Engineer: The target is a ferrous iron transporter FeoA-like domain-containing protein from Actinomycetes: MNALSLAKAPIGQPLTLVRAEGTPESCRRLSALGIRRGAQVLLMHTTAGGGRVMQVAGSRIALDRSMLGKLFVEPAPCDDDLGGTAA

The starting nanobody is: EVQLLESGGGEVQPGGSLRLSCAASGFTVSKYLMSWYRQAPGKQREWVSVIFKDGITNYAESVKGRFTISRDNAKNTLYLQMSSLRAEDTAVYYCAKIYNRGGRWITYWGQGTLVTVKP

Here is the predicted structure of the unmutated complex.
């Protein structure tokens, strides 16, 4: 099970951020927006120029193609506290 | 009370087709991200497909071109049309409502319906 670049990850699948590449300064700015290791994200749609809109930390954030290539994700866990068995 | 009830599973020969249904109650399917997942014996549950509120769809690579997600808003029902079925598609298939609460993505599941593709 390998981490995927956010540029190649499927739109519509809940994902978990596992790695961000970049300078410590750039990673701190991303973390302030909620884009940090362990964050749950969902890609909503693409934008012109190869960007994508992602929902994270309750906000929608547009990322350009360069930034998407520096963020890596895996499928979000869906085991125990996301299962809603109907009563 | 939110409920999802899957049906339409069964046994089918390789190359065959099935349509799964998911009757929803307690919410309107067109107002949420709706998805299908599946879980093969001994494996983790995996994402299969999604339909967005605006009707745009997407699929896992393993099912692209063979499966079609759709919904009937009048019946408040989600569907998965499966064709060209293979042995590796054998799994319990789950309907899912996906929504965000407090920055967390939450997936609410049905009980599942078993699909068995015979050798």
């Amino acid at each position: 099970m390998n981490a995927l670049s956010l540029a190649k990850a499927p739109i519509g699948q809940p994902l978990t951020l596992v790695r961000a590449e970049g300078t410590p300064e750039s990673c701190r700015r991303l973390s302030a927006l909620g884009i940090r290791r362990g964050a749950q994200v969902l890609l909503m749609h693409t934008t012109a120029g190869g960007g994508r809109v992602m929902q994270v930390a309750g906000s929608r954030i547009a990322l350009d193609r360069s930034m998407l290539g520096k963020l890596f994700v895996e499928p979000a866990p869906c085991d125990d506290d996301l299962g809603g068995t109907a009563a | 009370e939110v409920q999802l009830l899957e049906s339409g599973g069964g046994e089918v020969q390789p190359g065959g087709s099935l349509r799964l249904s998911c009757a929803a109650s307690g919410f309107t399917v067109s107002k949420y991200l709706m998805s299908w997942y599946r879980q093969a014996p001994g494996k983790q549950r995996e994402w299969v497909s999604v339909i967005f509120k605006d009707g745009i769809t997407n699929y896992a690579e393993s099912v692209k071109g063979r499966f079609t997600i759709s919904r009937d808003n009048a019946k408040n029902t989600l569907y998965l049309q499966m064709s060209s079925l293979r042995a590796e598609d054998t799994a319990v298939y789950y309907c899912a409502k996906i929504y965000n609460r407090g920055g967390r993505w939450i997936t609410y599941w049905g009980q599942g319906t078993l699909v068995t593709v015979k050798p």

How does it sit, numbering each chain sequentially?

Analyst: All structures and binding effects here are computed, not measured. The binder's Trp47, Val50, Phe52 and Asn58 gather around the target's Pro10 to Gln13 loop. Binder Leu33 and Trp105 rest on the target strand carrying Leu42, while binder Tyr108 and Trp109 meet the target's tail.

Engineer: Binder Val50, in CDR2, lies against target Gly12. Would histidine in its place disrupt binding?

Analyst: Yes, predicted binding is disrupted. No reliable pose emerges, perhaps because the ring crowds the loop.

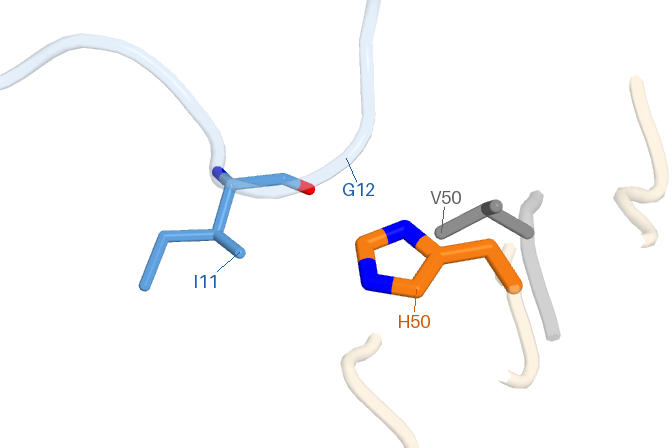
Histidine (orange) in place of Val50 (gray), with target Ile11 and Gly12 (blue). In every panel, a dashed line is a polar contact in that particular model; a bond that most other predictions lack is treated as absent in the text.

Engineer: Binder Asn58 hydrogen-bonds to the target's Ile11 backbone, and Arg104 in CDR3 grazes target Gln40. Does tryptophan in place of Asn58, with lysine in place of Arg104, hurt binding?

Analyst: Yes, it is predicted to hurt. The pose becomes uncertain. Tryptophan's bulk is a plausible cause, but neither mutation is isolated.

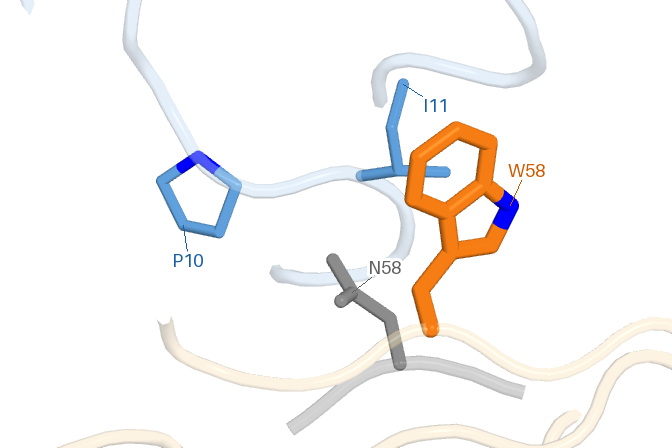
Tryptophan in place of Asn58, with target Pro10 and Ile11.

Engineer: Tyr108 in CDR3 rests on target Gly84. Could you check whether leucine there makes a stronger partner than the parent sequence?

Analyst: No, an equivalent one, as modelled. Leucine only brushes target Gly84 and Ala86, suggesting the ring contributes little.

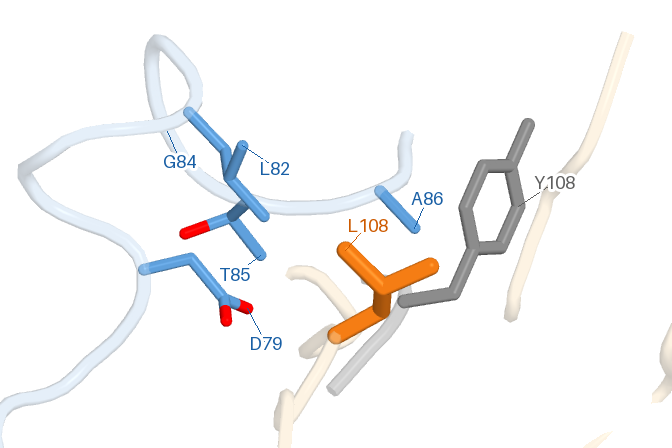
Leucine in place of Tyr108, with target Asp79, Leu82 and Gly84 to Ala86.

Engineer: How would you describe the impact of tyrosine in place of Val50 and glutamine in place of Tyr108, at those contacts with target Gly12 and Gly84?

Analyst: Negative, most likely. The prediction settles on no dependable pose, and this design alone cannot separate the two mutations.

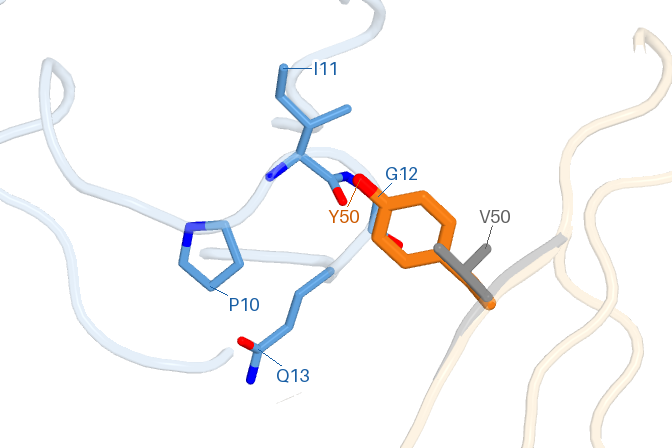
Tyrosine in place of Val50, overlaid on the parent pose, with target Pro10 to Gln13.

Engineer: Would tyrosine alone in place of Val50, against target Gly12, disrupt binding?

Analyst: Yes, computed binding suffers, again without a trustworthy pose. Like histidine, tyrosine is probably too large to sit so close to the target's backbone.

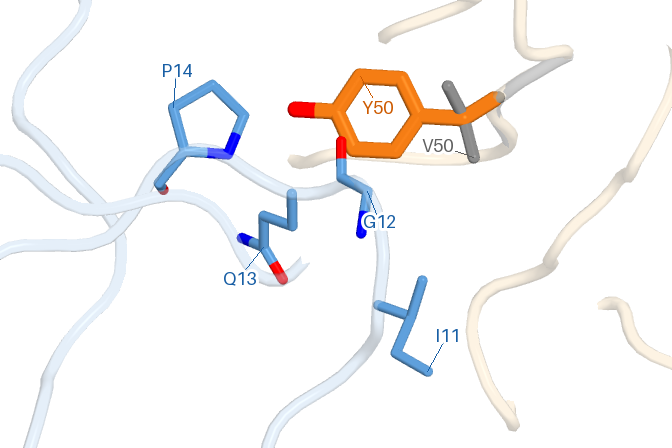
Tyrosine in place of Val50, overlaid on the parent pose, with target Ile11 to Pro14.

Engineer: Phe52 in CDR2 covers target Ile11, Gly12 and Met44. Does tryptophan in its place hurt binding?

Analyst: Yes, it hurts predicted binding. The binder has no convincing placement, possibly because the larger ring fits poorly between loop and strand.

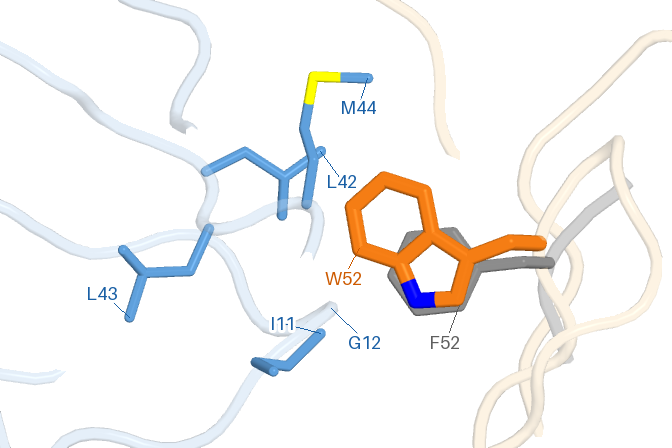
Tryptophan in place of Phe52, with target Ile11, Gly12 and Leu42 to Met44.

Engineer: Asn100 in CDR3 skims target Gln55 and Gly58. Does glutamate there give the target a stronger partner?

Analyst: Yes, a far stronger one is predicted, and this becomes the parent sequence. Glutamate hydrogen-bonds to target Gln55 and the Gly58 backbone, and binder Phe52 gains contact with target Leu42. The extra length probably brings two good acceptor oxygens within reach.

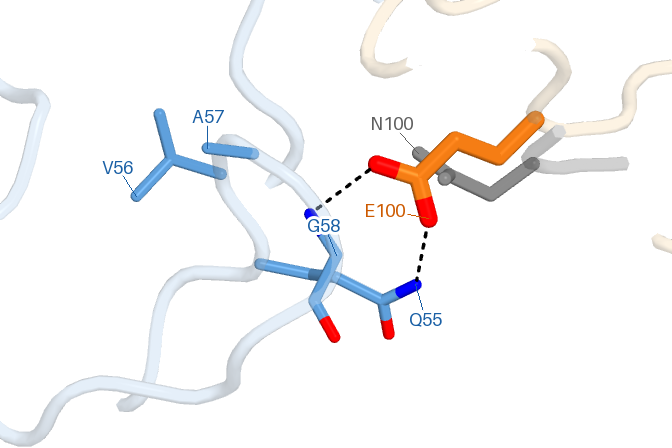
Glutamate in place of Asn100, with target Gln55 to Gly58.

Engineer: Thr107 in CDR3 has no lasting target contact. What is the impact of histidine in its place?

Analyst: Positive, by prediction, so it is carried forward. Histidine and binder Trp105 both settle against target Pro14, and binder Ile106 reaches target Leu82, though Phe52 loses its new contact. A flat ring likely suits the proline's surface.

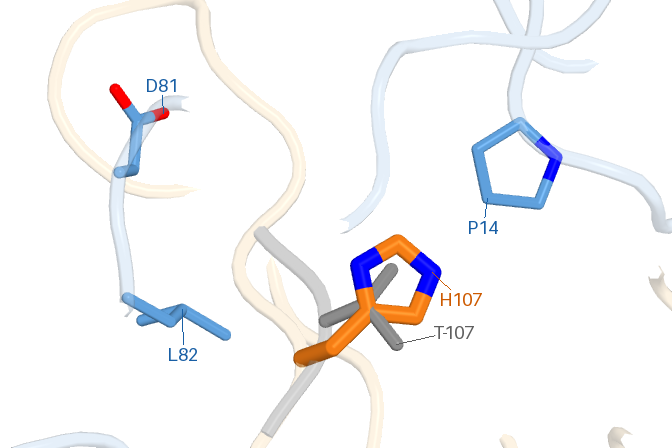
Histidine in place of Thr107, with target Pro14, Asp81 and Leu82.

Engineer: Would isoleucine in place of Phe52, which spans target Ile11, Gly12 and Met44, disrupt binding?

Analyst: Yes, modelled binding weakens. Isoleucine keeps only Met44, and binder Trp47 loses target Gly12. CDR3 gains contacts with target Gln40 and Leu15, but these apparently cannot offset the looser hold on the loop.

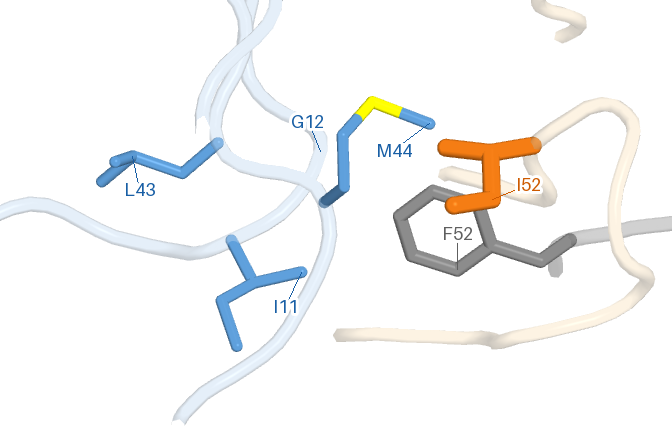
Isoleucine in place of Phe52, with target Ile11, Gly12, Leu43 and Met44.

Engineer: Does serine in place of Asn58, which bonds to the target's Ile11 backbone, hurt binding?

Analyst: No, predicted binding is essentially unchanged, and the parent sequence keeps asparagine. Serine preserves the hydrogen bond and nestles against Ile11, so a small polar group seems sufficient.

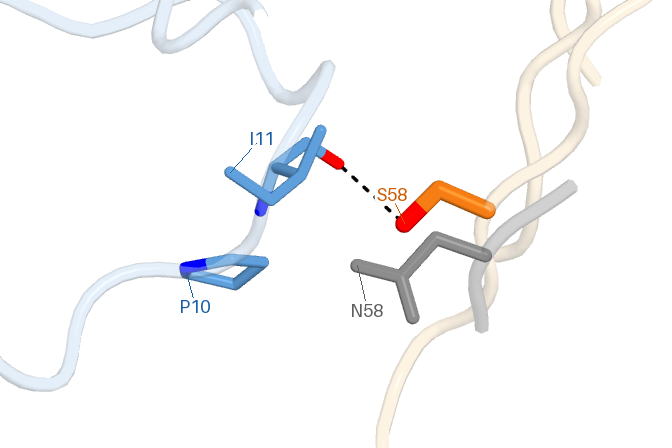
Serine in place of Asn58, with target Pro10 and Ile11.

Engineer: Ile56 in CDR2 makes no consistent contact. Could you check whether arginine there yields a stronger partner?

Analyst: Yes, a stronger one is expected, and it joins the parent sequence. Arginine hydrogen-bonds to the target's Met44 backbone, although binder Ile106 leaves target Leu82. Its long side chain presumably delivers a donor that isoleucine lacks.

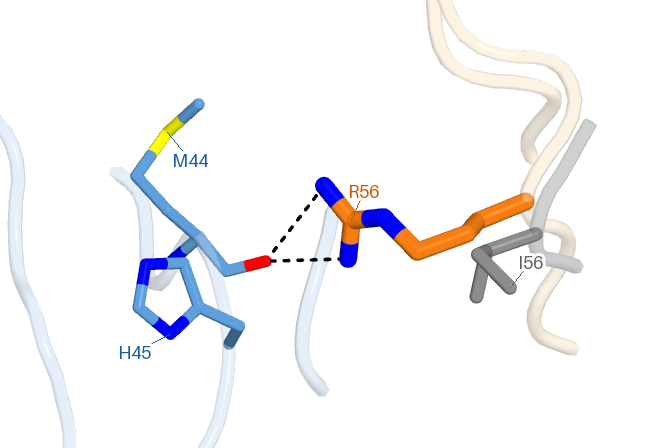
Arginine in place of Ile56, with target Met44 and His45.

Engineer: Binder Asn58 holds the target's Ile11 backbone, and Ile106 in CDR3 leans on target Gly83. How would you describe valine in place of Asn58 with histidine in place of Ile106?

Analyst: Strongly negative for predicted binding. Valine touches Ile11 without the hydrogen bond, and histidine only grazes target Asp79 and Asp81. The pose shifts, gaining contacts with target Ala57 and Gln40, while binder Trp47 and His107 lose target Gly12 and Pro14 respectively. The missing bond may matter, but either mutation could be responsible.

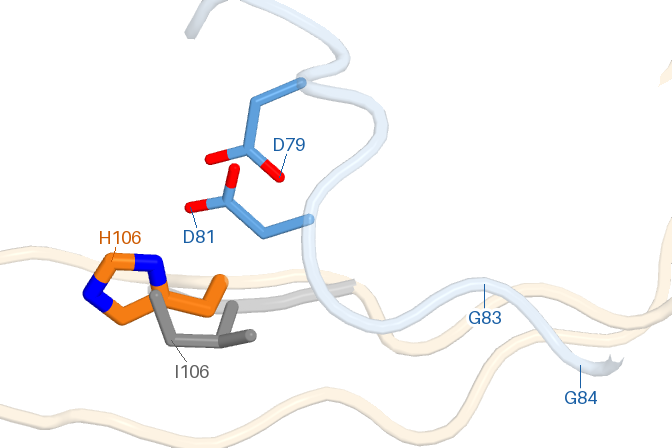
Histidine in place of Ile106, with target Asp79, Asp81, Gly83 and Gly84.

Engineer: In CDR3, Arg101 has no stable contact and Tyr108 meets target Gly84. Would leucine in place of Arg101 with arginine in place of Tyr108 disrupt binding?

Analyst: No, the pair enhances computed binding, and both are kept. Leucine has no stable contact either, and arginine lightly touches target Asp81, Gly84 and Ala87. Binder Phe52 regains target Leu42, and binder Glu100 adds packing and a hydrogen bond to the backbone at target Ala57. The benefit may be indirect, since neither mutation's own contacts explain it.

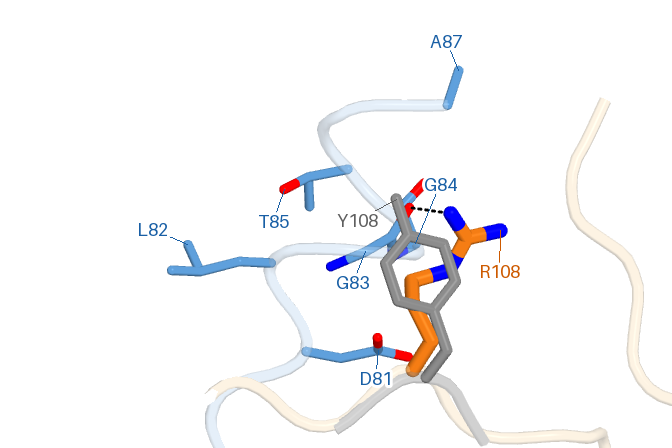
Arginine in place of Tyr108, with target Asp81 to Thr85 and Ala87.

Engineer: Binder Phe52 now contacts target Ile11, Gly12, Leu42 and Met44. Does leucine in its place hurt binding?

Analyst: Yes, in the prediction it does. Leucine scarcely reaches target Gly12 and Met44, and binder Trp47 loses Gly12. Being hydrophobic seems insufficient without phenylalanine's shape.

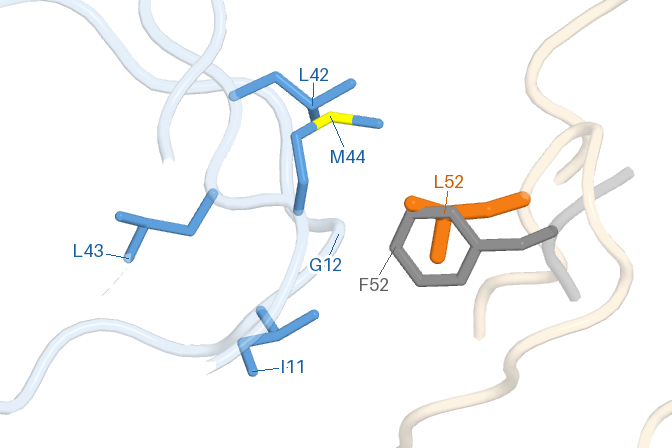
Leucine in place of Phe52, with target Ile11, Gly12 and Leu42 to Met44.

Engineer: Gly103 in CDR3 brushes target Gln40 and Ala57. Does glutamine there make a stronger partner than the parent sequence?

Analyst: No, an equivalent one is predicted, so glycine stays. The same faint contacts remain, suggesting the added side chain finds little to hold.

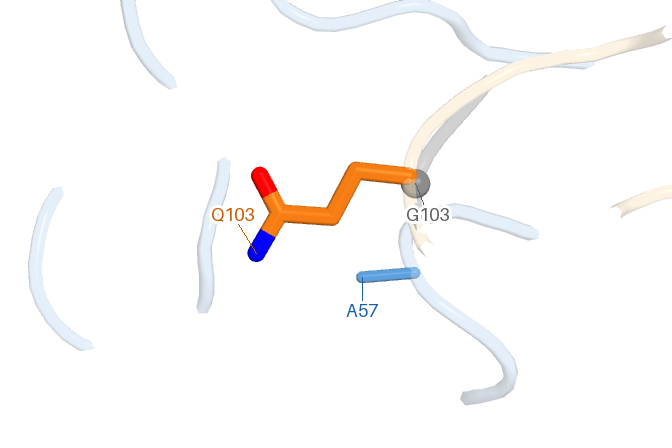
Glutamine in place of Gly103, with target Ala57.

Engineer: Binder Arg104 now lies against target Gln40 and forms a salt bridge with target Asp80. What is the impact of proline in its place?

Analyst: Most likely negative, as modelled. Proline keeps Gln40 but loses the salt bridge. The pose shifts, parting binder Phe52 from target Leu42 and binder Glu100 from target Ala57. Lost charge and a constrained backbone could both contribute.

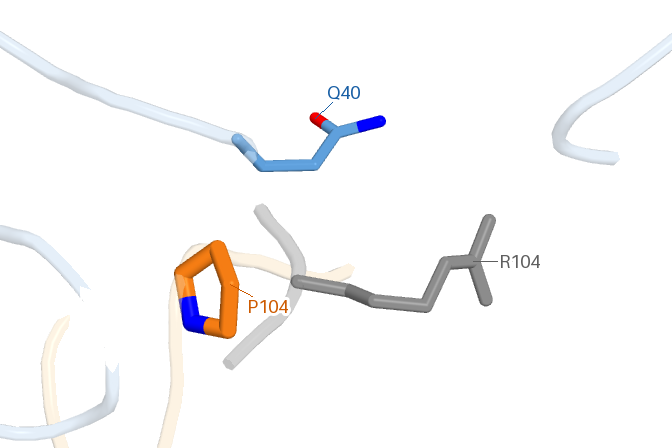
Proline in place of Arg104, with the parent overlaid on the new pose beside target Gln40.

Engineer: Which design ranks highest overall?

Analyst: The one combining Arg56, Glu100, Leu101, His107 and Arg108, with a confidently modelled interface and far better predicted binding than the start: EVQLLESGGGEVQPGGSLRLSCAASGFTVSKYLMSWYRQAPGKQREWVSVIFKDGRTNYAESVKGRFTISRDNAKNTLYLQMSSLRAEDTAVYYCAKIYELGGRWIHRWGQGTLVTVKP

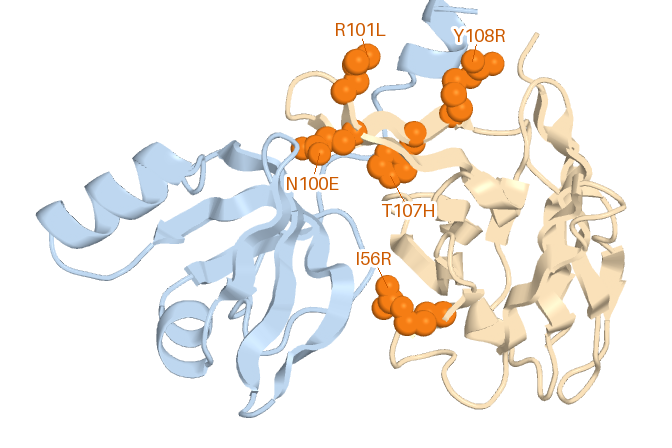
The whole complex, with the target pale blue, the binder pale orange and the mutated side chains as orange spheres.

Engineer: What does this target want from a binder?

Analyst: The predictions favor a close fit around the target's Gly12 loop, using binder Trp47, a compact valine at 50, phenylalanine at 52 and a small hydrogen-bonding residue at 58. Binder Leu33 and Trp105 cover the neighboring strand, and a histidine ring at 107 meets target Pro14. Long polar side chains that reach the target's backbone are favored too, above all glutamate at 100, then arginine at 56. Arginine at 104 pairs with target Asp80, while binder positions 103 and 108 look more tolerant.

The predictions disfavor rings at 50, larger or aliphatic replacements at 52, and proline at 104. Tryptophan or valine at 58 and histidine at 106 also warrant caution, though they appear only in paired mutations.